# Swapping residues in a nanobody against a response regulator receiver domain protein

Target, a response regulator receiver domain protein: MPKRILLVDDNRDIADALAALVEFEGHQARCAADGQEALLVAGSFLPELAFVDWTLPDMSGGDLVGQLRLNPALSSTRYVLLSGHIDPDITARAAAAGFDKCLMKPVRLEDLLACL

Starting nanobody: DVQLVESGGGLVQPGGSLRLSCAASGFTSNAKLFGWFRQAPGKEREFIGSIIRSEIDMFYAVSEKGRFTISRDNSKNTLYLQMNSLRPEDTAVYYCAALRREGGGTRRWYWGQGTLVTVSS

A model of the two together, with the target as the first chain:
Amino acid sequence: MPKRILLVDDNRDIADALAALVEFEGHQARCAADGQEALLVAGSFLPELAFVDWTLPDMSGGDLVGQLRLNPALSSTRYVLLSGHIDPDITARAAAAGFDKCLMKPVRLEDLLACL
Amino acid sequence: DVQLVESGGGLVQPGGSLRLSCAASGFTSNAKLFGWFRQAPGKEREFIGSIIRSEIDMFYAVSEKGRFTISRDNSKNTLYLQMNSLRPEDTAVYYCAALRREGGGTRRWYWGQGTLVTVSS
Repeated sequence: MPKRILLVDDNRDIADALAALVEFEGHQARCAADGQEALLVAGSFLPELAFVDWTLPDMSGGDLVGQLRLNPALSSTRYVLLSGHIDPDITARAAAAGFDKCLMKPVRLEDLLACL
Repeated sequence: DVQLVESGGGLVQPGGSLRLSCAASGFTSNAKLFGWFRQAPGKEREFIGSIIRSEIDMFYAVSEKGRFTISRDNSKNTLYLQMNSLRPEDTAVYYCAALRREGGGTRRWYWGQGTLVTVSS
């Protein structure tokens, strides 16, 4: 079953690569390079799963997830943090912000697809 | 456009090794990701692994539990797939692929014609 997947990362090359690989696996993907773009894209694309970098140019990934969770159309959406560093503090802050899981960068495609 | 030519396929015994090469030519400056795929008889084409063009953000995704290694020689514009501990189920046509950003924000895969690897005793 195809899923709608949003990838939020300010590195456009990485986001494009992951989106293209996820699309090769039969899913739909959209990218956003910052929080404002992610809010606009999510409102029309209605992702079922979003992978979000913690550090975005305009807001934190936590702030973004907090705002996305206010949209009733996204009530079933799951959020996965992509972070270059994971420790108990980051994990706790991510959980408090509404992330369901954390993945260490660089992200393997198998780990990303296992979240579906 | 990007042109990709695979080589190095052939017949090999189980437990053996092969190194596949992919020569890339044409307009490669906008190609962001290079990778290897394979298609076994009667199966869908499947992803093996890739290298992202950026030196800072190198990305490897290898599905075959460390038996396969992808590398690149930038001086020769050549992508490699080193395959070790080969098994009969690795028999497939192996494809080199490049992902290029197109106009209008779309992405397009460019494929080589493939090289056949047969693993049989």

All structures and binding effects here are computed predictions, not measurements.

## Round 1: R101E

R101E, in the binder's CDR3 (numbering runs sequentially along each chain), gives a far poorer predicted binder. Arg101 forms a salt bridge with target Asp16, whereas the glutamate variant cannot be reliably placed on the target. Reversing the charge probably turns attraction into repulsion. The starting design remains the parent sequence.

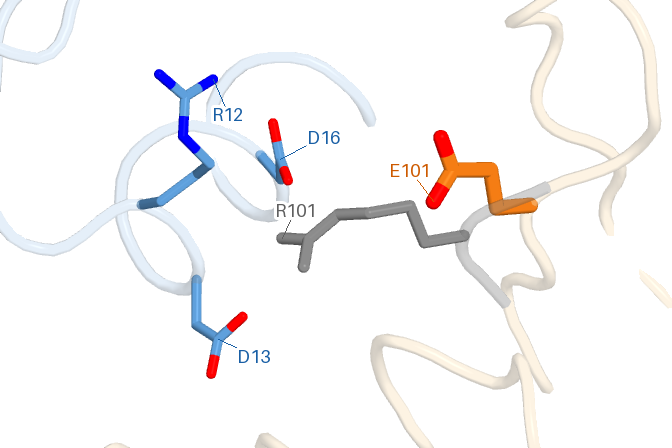
R101E beside target Arg12, Asp13 and Asp16, with the old side chain gray, the new one orange and target residues blue. Dashes in these pictures mark polar contacts in a single prediction; the description keeps to bonds found in a majority of the models.

## Round 2: R107T

With R107T, also in CDR3, predicted affinity is essentially unchanged. Arg107 makes salt bridges to target Asp16 and Glu23, while threonine only grazes target Ala20. The binder shifts, and its Phe34 replaces Leu33 against target Ala17. These salt bridges seem to bring little net benefit, but the swap is not kept.

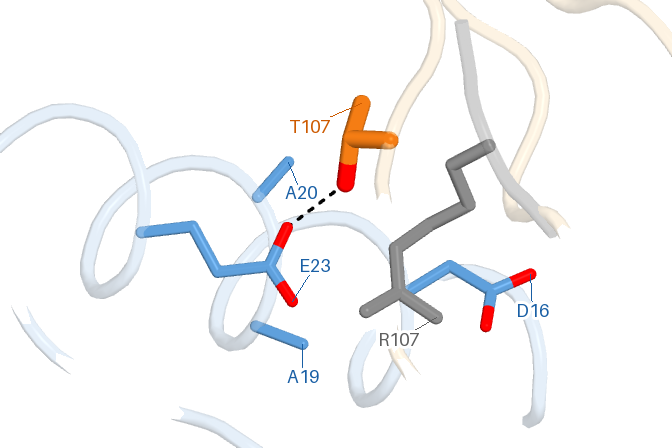
R107T with target Asp16, Ala19, Ala20 and Glu23.

## Round 3: R101K

The CDR3 swap R101K is about level by the score. Lysine preserves the salt bridge to target Asp16 and also leans on that residue, while binder Arg107 picks up target Ala20. Either positive side chain apparently serves here, and the parent sequence keeps arginine.

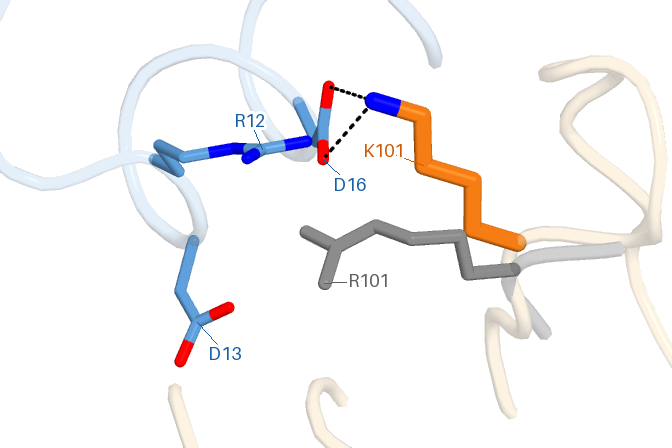
R101K with target Arg12, Asp13 and Asp16.

## Round 4: F59S

The modelled interface deteriorates sharply with F59S in CDR2. Phe59 rests against Val107 in a target loop, and with serine no convincing complex emerges. A small polar group presumably cannot replace the ring's hydrophobic contact, so phenylalanine stays.

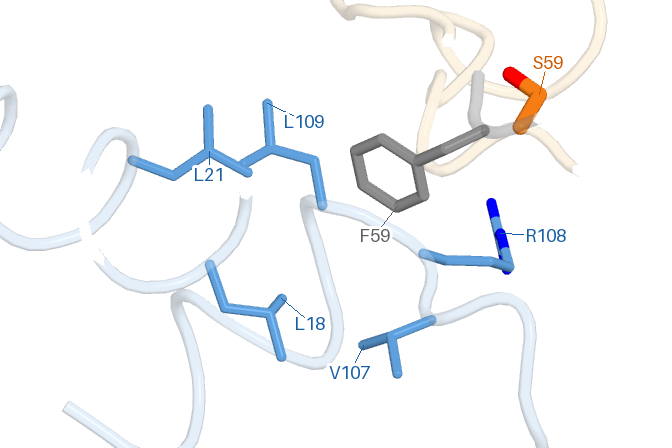
F59S with target Leu18, Leu21, Val107, Arg108 and Leu109.

## Round 5: R107W

R107W in CDR3 makes a better predicted binder. Arginine's salt bridges to target Asp16 and Glu23 give way to an indole lying against target Asp16 and Ala20. Binder Phe34 gains target Ala17 and Leu21 as binder Leu33 leaves Ala17.

Alanine's small side chain leaves room for a flat ring to approach the helix, which may explain why tryptophan helps where threonine does not. The swap enters the parent sequence.

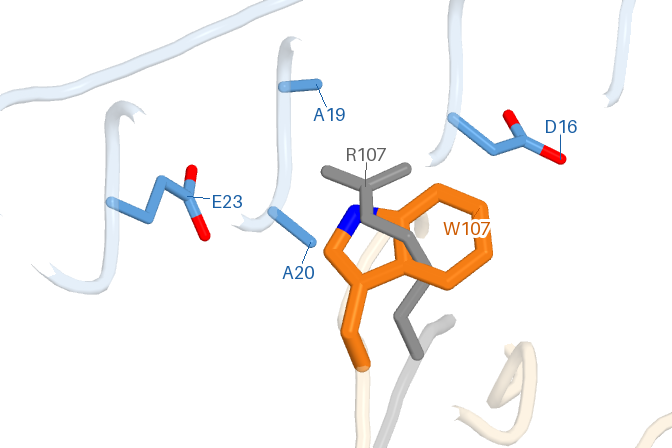
R107W with target Asp16, Ala19, Ala20 and Glu23.

## Round 6: I52L

Predicted affinity is much lower after I52L in CDR2. Ile52 nestles against Asp13, Ile14 and Ala17 on the target helix, but the leucine variant has no dependable placement and is dropped. Size and hydrophobicity hardly change, so the position of the side-chain branch probably matters.

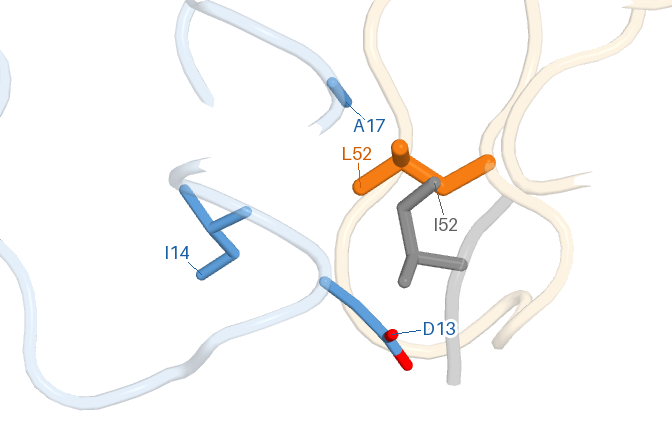
I52L with target Asp13, Ile14 and Ala17.

## Round 7: T28L

T28L, in CDR1, is far inferior by the score. Thr28 has no consistent contact with the target, yet the variant's binding arrangement becomes uncertain. The contacts do not explain this, though an effect on loop shape is possible. Threonine stays.

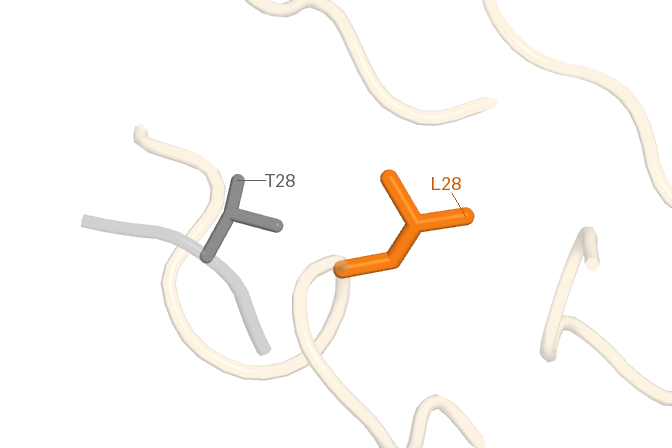
T28L, with the variant laid onto the earlier design's pose and no target residue close enough to draw.

## Round 8: F34M

F34M in CDR1 yields a much poorer predicted binder. Phe34 now covers target Ala17 and Leu21, and methionine leaves the complex without a trustworthy model. A flexible chain, although hydrophobic, may lack the broad, rigid face that this patch suits. The swap is discarded.

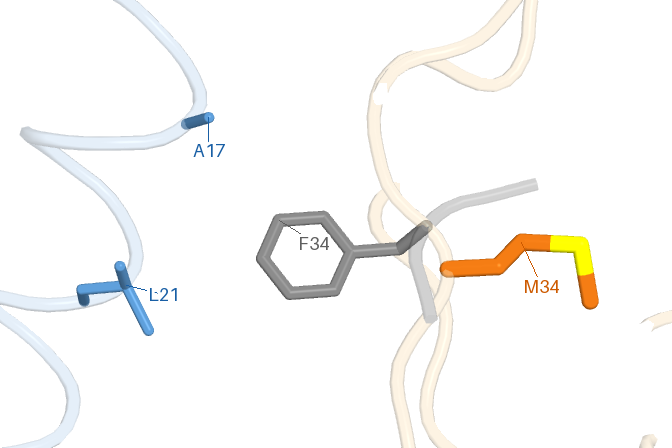
F34M with target Ala17 and Leu21.

## Round 9: G104P

Predicted affinity is higher with G104P in CDR3. Neither glycine nor proline touches the target consistently, so direct contacts do not account for the gain. Proline restricts the backbone and might hold the loop in a useful shape. The parent sequence now carries R107W and G104P.

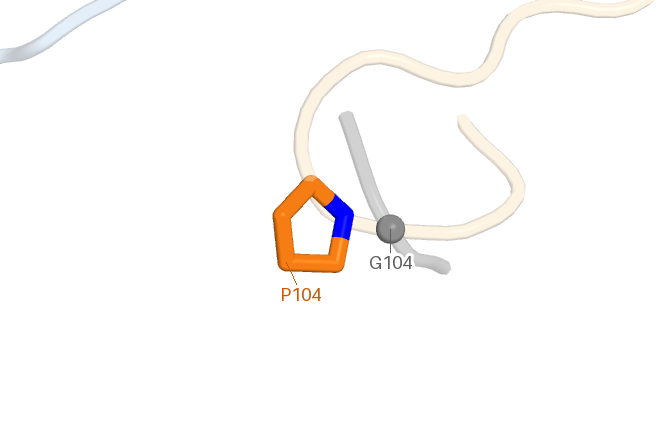
G104P, with the old binder laid onto the new pose and no target residue close enough to draw.

## Round 10: I52L

On the updated parent sequence, I52L is again far inferior by the score. Here Ile52 meets target Asp13 and Ala17, and leucine once more gives no credible docking. The proline in CDR3 evidently does not relax the preference for isoleucine, which is retained.

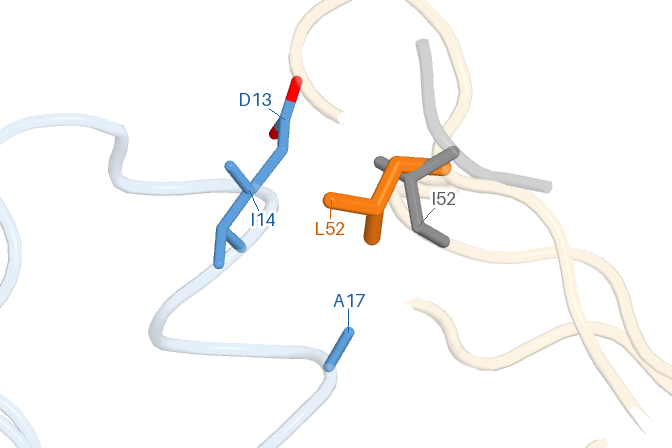
I52L laid onto the earlier design's pose, with target Asp13, Ile14 and Ala17.

## Round 11: K32V

The CDR1 swap K32V produces a poorer predicted binder. Valine keeps lysine's contact with target Asp13 and adds target Ala17. Binder Arg53 gains a salt bridge to Asp13, and binder Ser54 a hydrogen bond to target Asn11.

However, binder Phe34, Asp57 and Trp107 lose target Ala17, Ile14 and Glu23, respectively. That lost packing may outweigh the new interactions, and Lys32 stays.

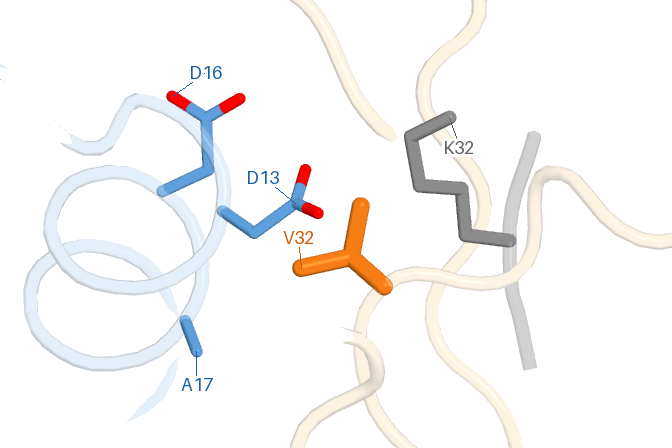
K32V with target Asp13, Asp16 and Ala17.

## Round 12: W107I

With W107I in CDR3, the modelled interface deteriorates. Trp107 spans target Asp16, Ala19, Ala20 and Glu23 and hydrogen-bonds to Asp16, whereas isoleucine reaches only Asp16. Binder Trp109 also loses target Phe24, although binder Lys32 gains a salt bridge to Asp16. Hydrophobicity alone seems insufficient without the indole's breadth and hydrogen-bond donor, so tryptophan remains.

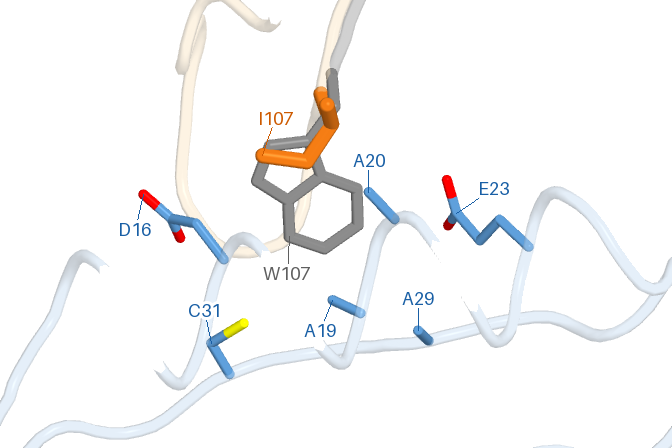
W107I with target Asp16, Ala19, Ala20, Glu23, Ala29 and Cys31.

## Round 13: R53W

R53W in CDR2 leaves predicted affinity far lower. Arg53 lies against Asn11 in a target loop, and the tryptophan variant finds no well-defined position on the target. A bulky ring may fit this polar spot less easily than a flexible, charged chain. The swap is set aside.

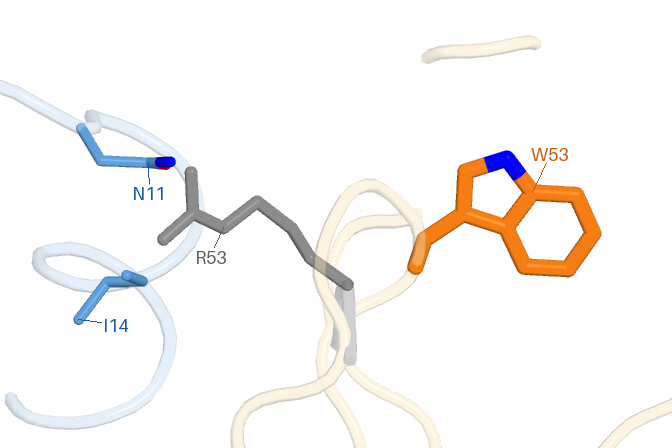
R53W laid onto the earlier design's pose, with target Asn11 and Ile14.

## Round 14: L99N

By the score, L99N in CDR3 is inferior. Leu99 sits on target Ala20, which asparagine scarcely brushes. Binder Lys32, Asp57 and Phe59 also part from target Asp13, Ile14 and Val107, respectively. A polar amide is probably a weak partner for alanine's methyl group, and the disturbance appears to spread. Leucine is kept.

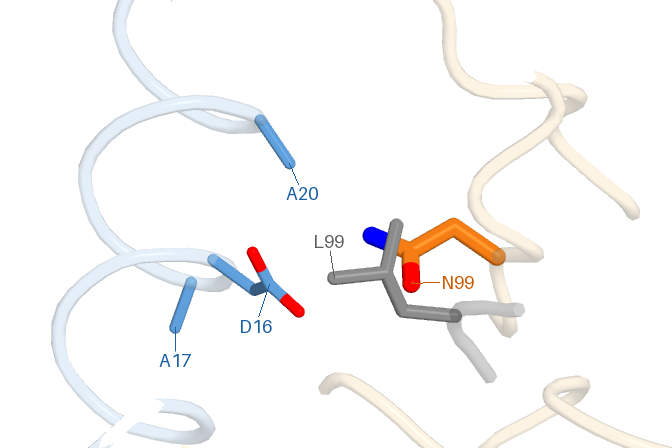
L99N with target Asp16, Ala17 and Ala20.

## Round 15: T28L

T28L, now alongside Pro104, again makes a far poorer predicted binder. Thr28 still has no regular partner on the target, and the variant cannot be positioned with confidence. The penalty recurs without an explanation from the contacts, and the parent sequence stands.

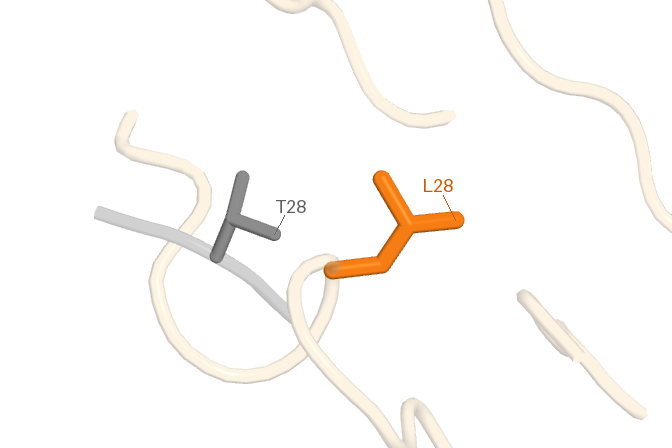
T28L laid onto the earlier design's pose, with no target residue near enough to draw.

## Round 16: R101Q

After R101Q in CDR3, predicted affinity is much lower. Arg101 pairs with target Asp16 despite the nearby positive charge of target Arg12, while glutamine gives no reliable complex. Since lysine is tolerated and neither glutamate nor glutamine is, the positive charge itself looks important. Arginine stays.

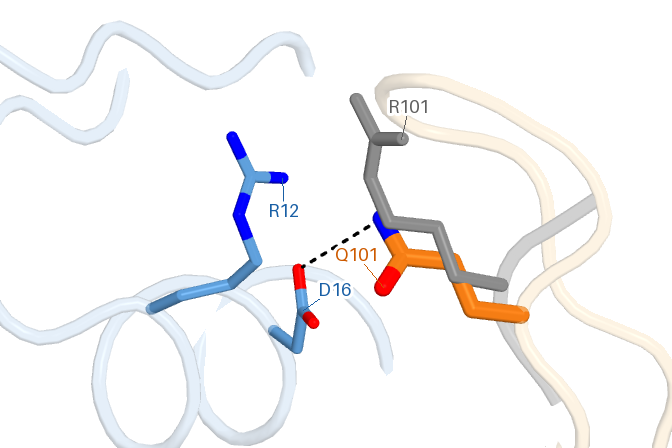
R101Q with target Arg12 and Asp16.

## Round 17: G105N

G105N in CDR3 improves the modelled interface. Glycine only skims target Glu23, Ala29 and Arg30, whereas asparagine lies against Arg30 and hydrogen-bonds to the backbone of target Cys31. The backbone of binder Pro104 gains a hydrogen bond to target Arg12, and binder Trp107 reaches Cys31.

An amide suits a strand's exposed backbone and plausibly anchors the loop there. The swap joins the parent sequence.

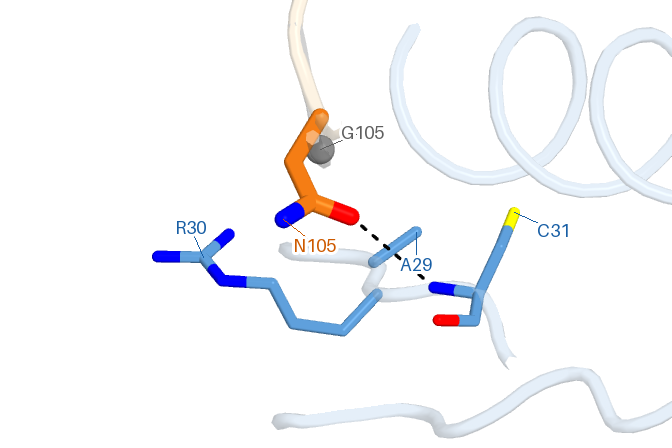
G105N with target Ala29, Arg30 and Cys31.

## Round 18: L33M

L33M in CDR1 is far inferior by the score. Leu33 has no persistent target contact, but methionine reaches target Ala17 and Leu21, both of which binder Phe34 loses. Binder Pro104 also loses its hydrogen bond to target Arg12, while binder Lys32 gains a salt bridge to target Asp13. Methionine seems to displace a better-fitting ring, and the swap is rejected.

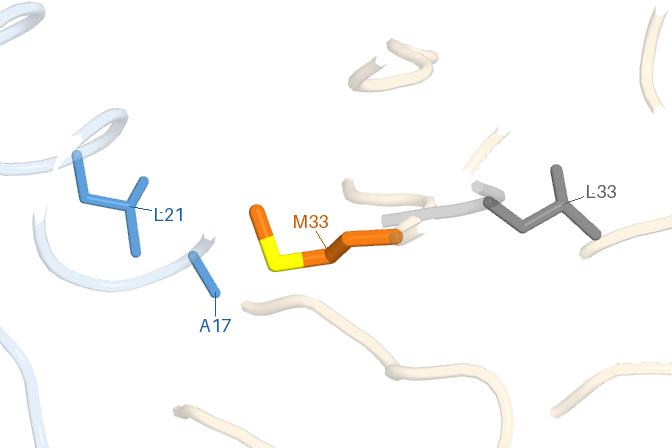
L33M with target Ala17 and Leu21.

## The resulting design

The best design combines G104P, G105N and R107W. It is a far better predicted binder than the starting nanobody, though confidence in its modelled interface is moderate.

Final sequence: DVQLVESGGGLVQPGGSLRLSCAASGFTSNAKLFGWFRQAPGKEREFIGSIIRSEIDMFYAVSEKGRFTISRDNSKNTLYLQMNSLRPEDTAVYYCAALRREGPNTWRWYWGQGTLVTVSS

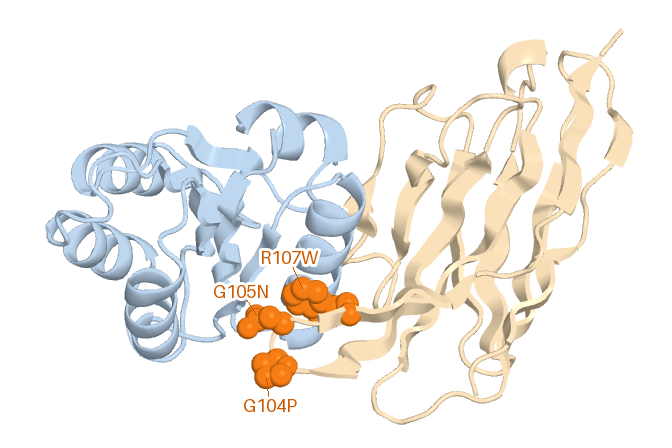
The whole final complex, with the target pale blue, the binder pale orange and side chains that differ from the start as orange spheres.

## What this target wants from a binder

The predictions favor aromatic and hydrophobic cover along the target helix from Asp13 to Phe24. Binder Trp107 spreads around target Ala20, binder Leu99 meets the same alanine, and binder Phe34 covers target Ala17 and Leu21. In CDR2, they favor β-branched Ile52 against that helix and Phe59 against target Leu18 and Val107. Framework Phe37 and Trp111 meet target Phe24, and framework Phe47 meets target Leu21 and Leu109, though no swap tests them.

Around this core, the models favor a positive charge at binder position 101 for target Asp16, asparagine at 105 for the target strand's backbone, and proline at 104, perhaps for loop shape. They also prefer binder Lys32 and Arg53 to the hydrophobic replacements tried.

On the binder, they argue against neutralizing or reversing the charge at 101, putting small polar groups at 59 or 99, replacing or displacing Phe34, and introducing leucine at 28 or 52, however mild those swaps look.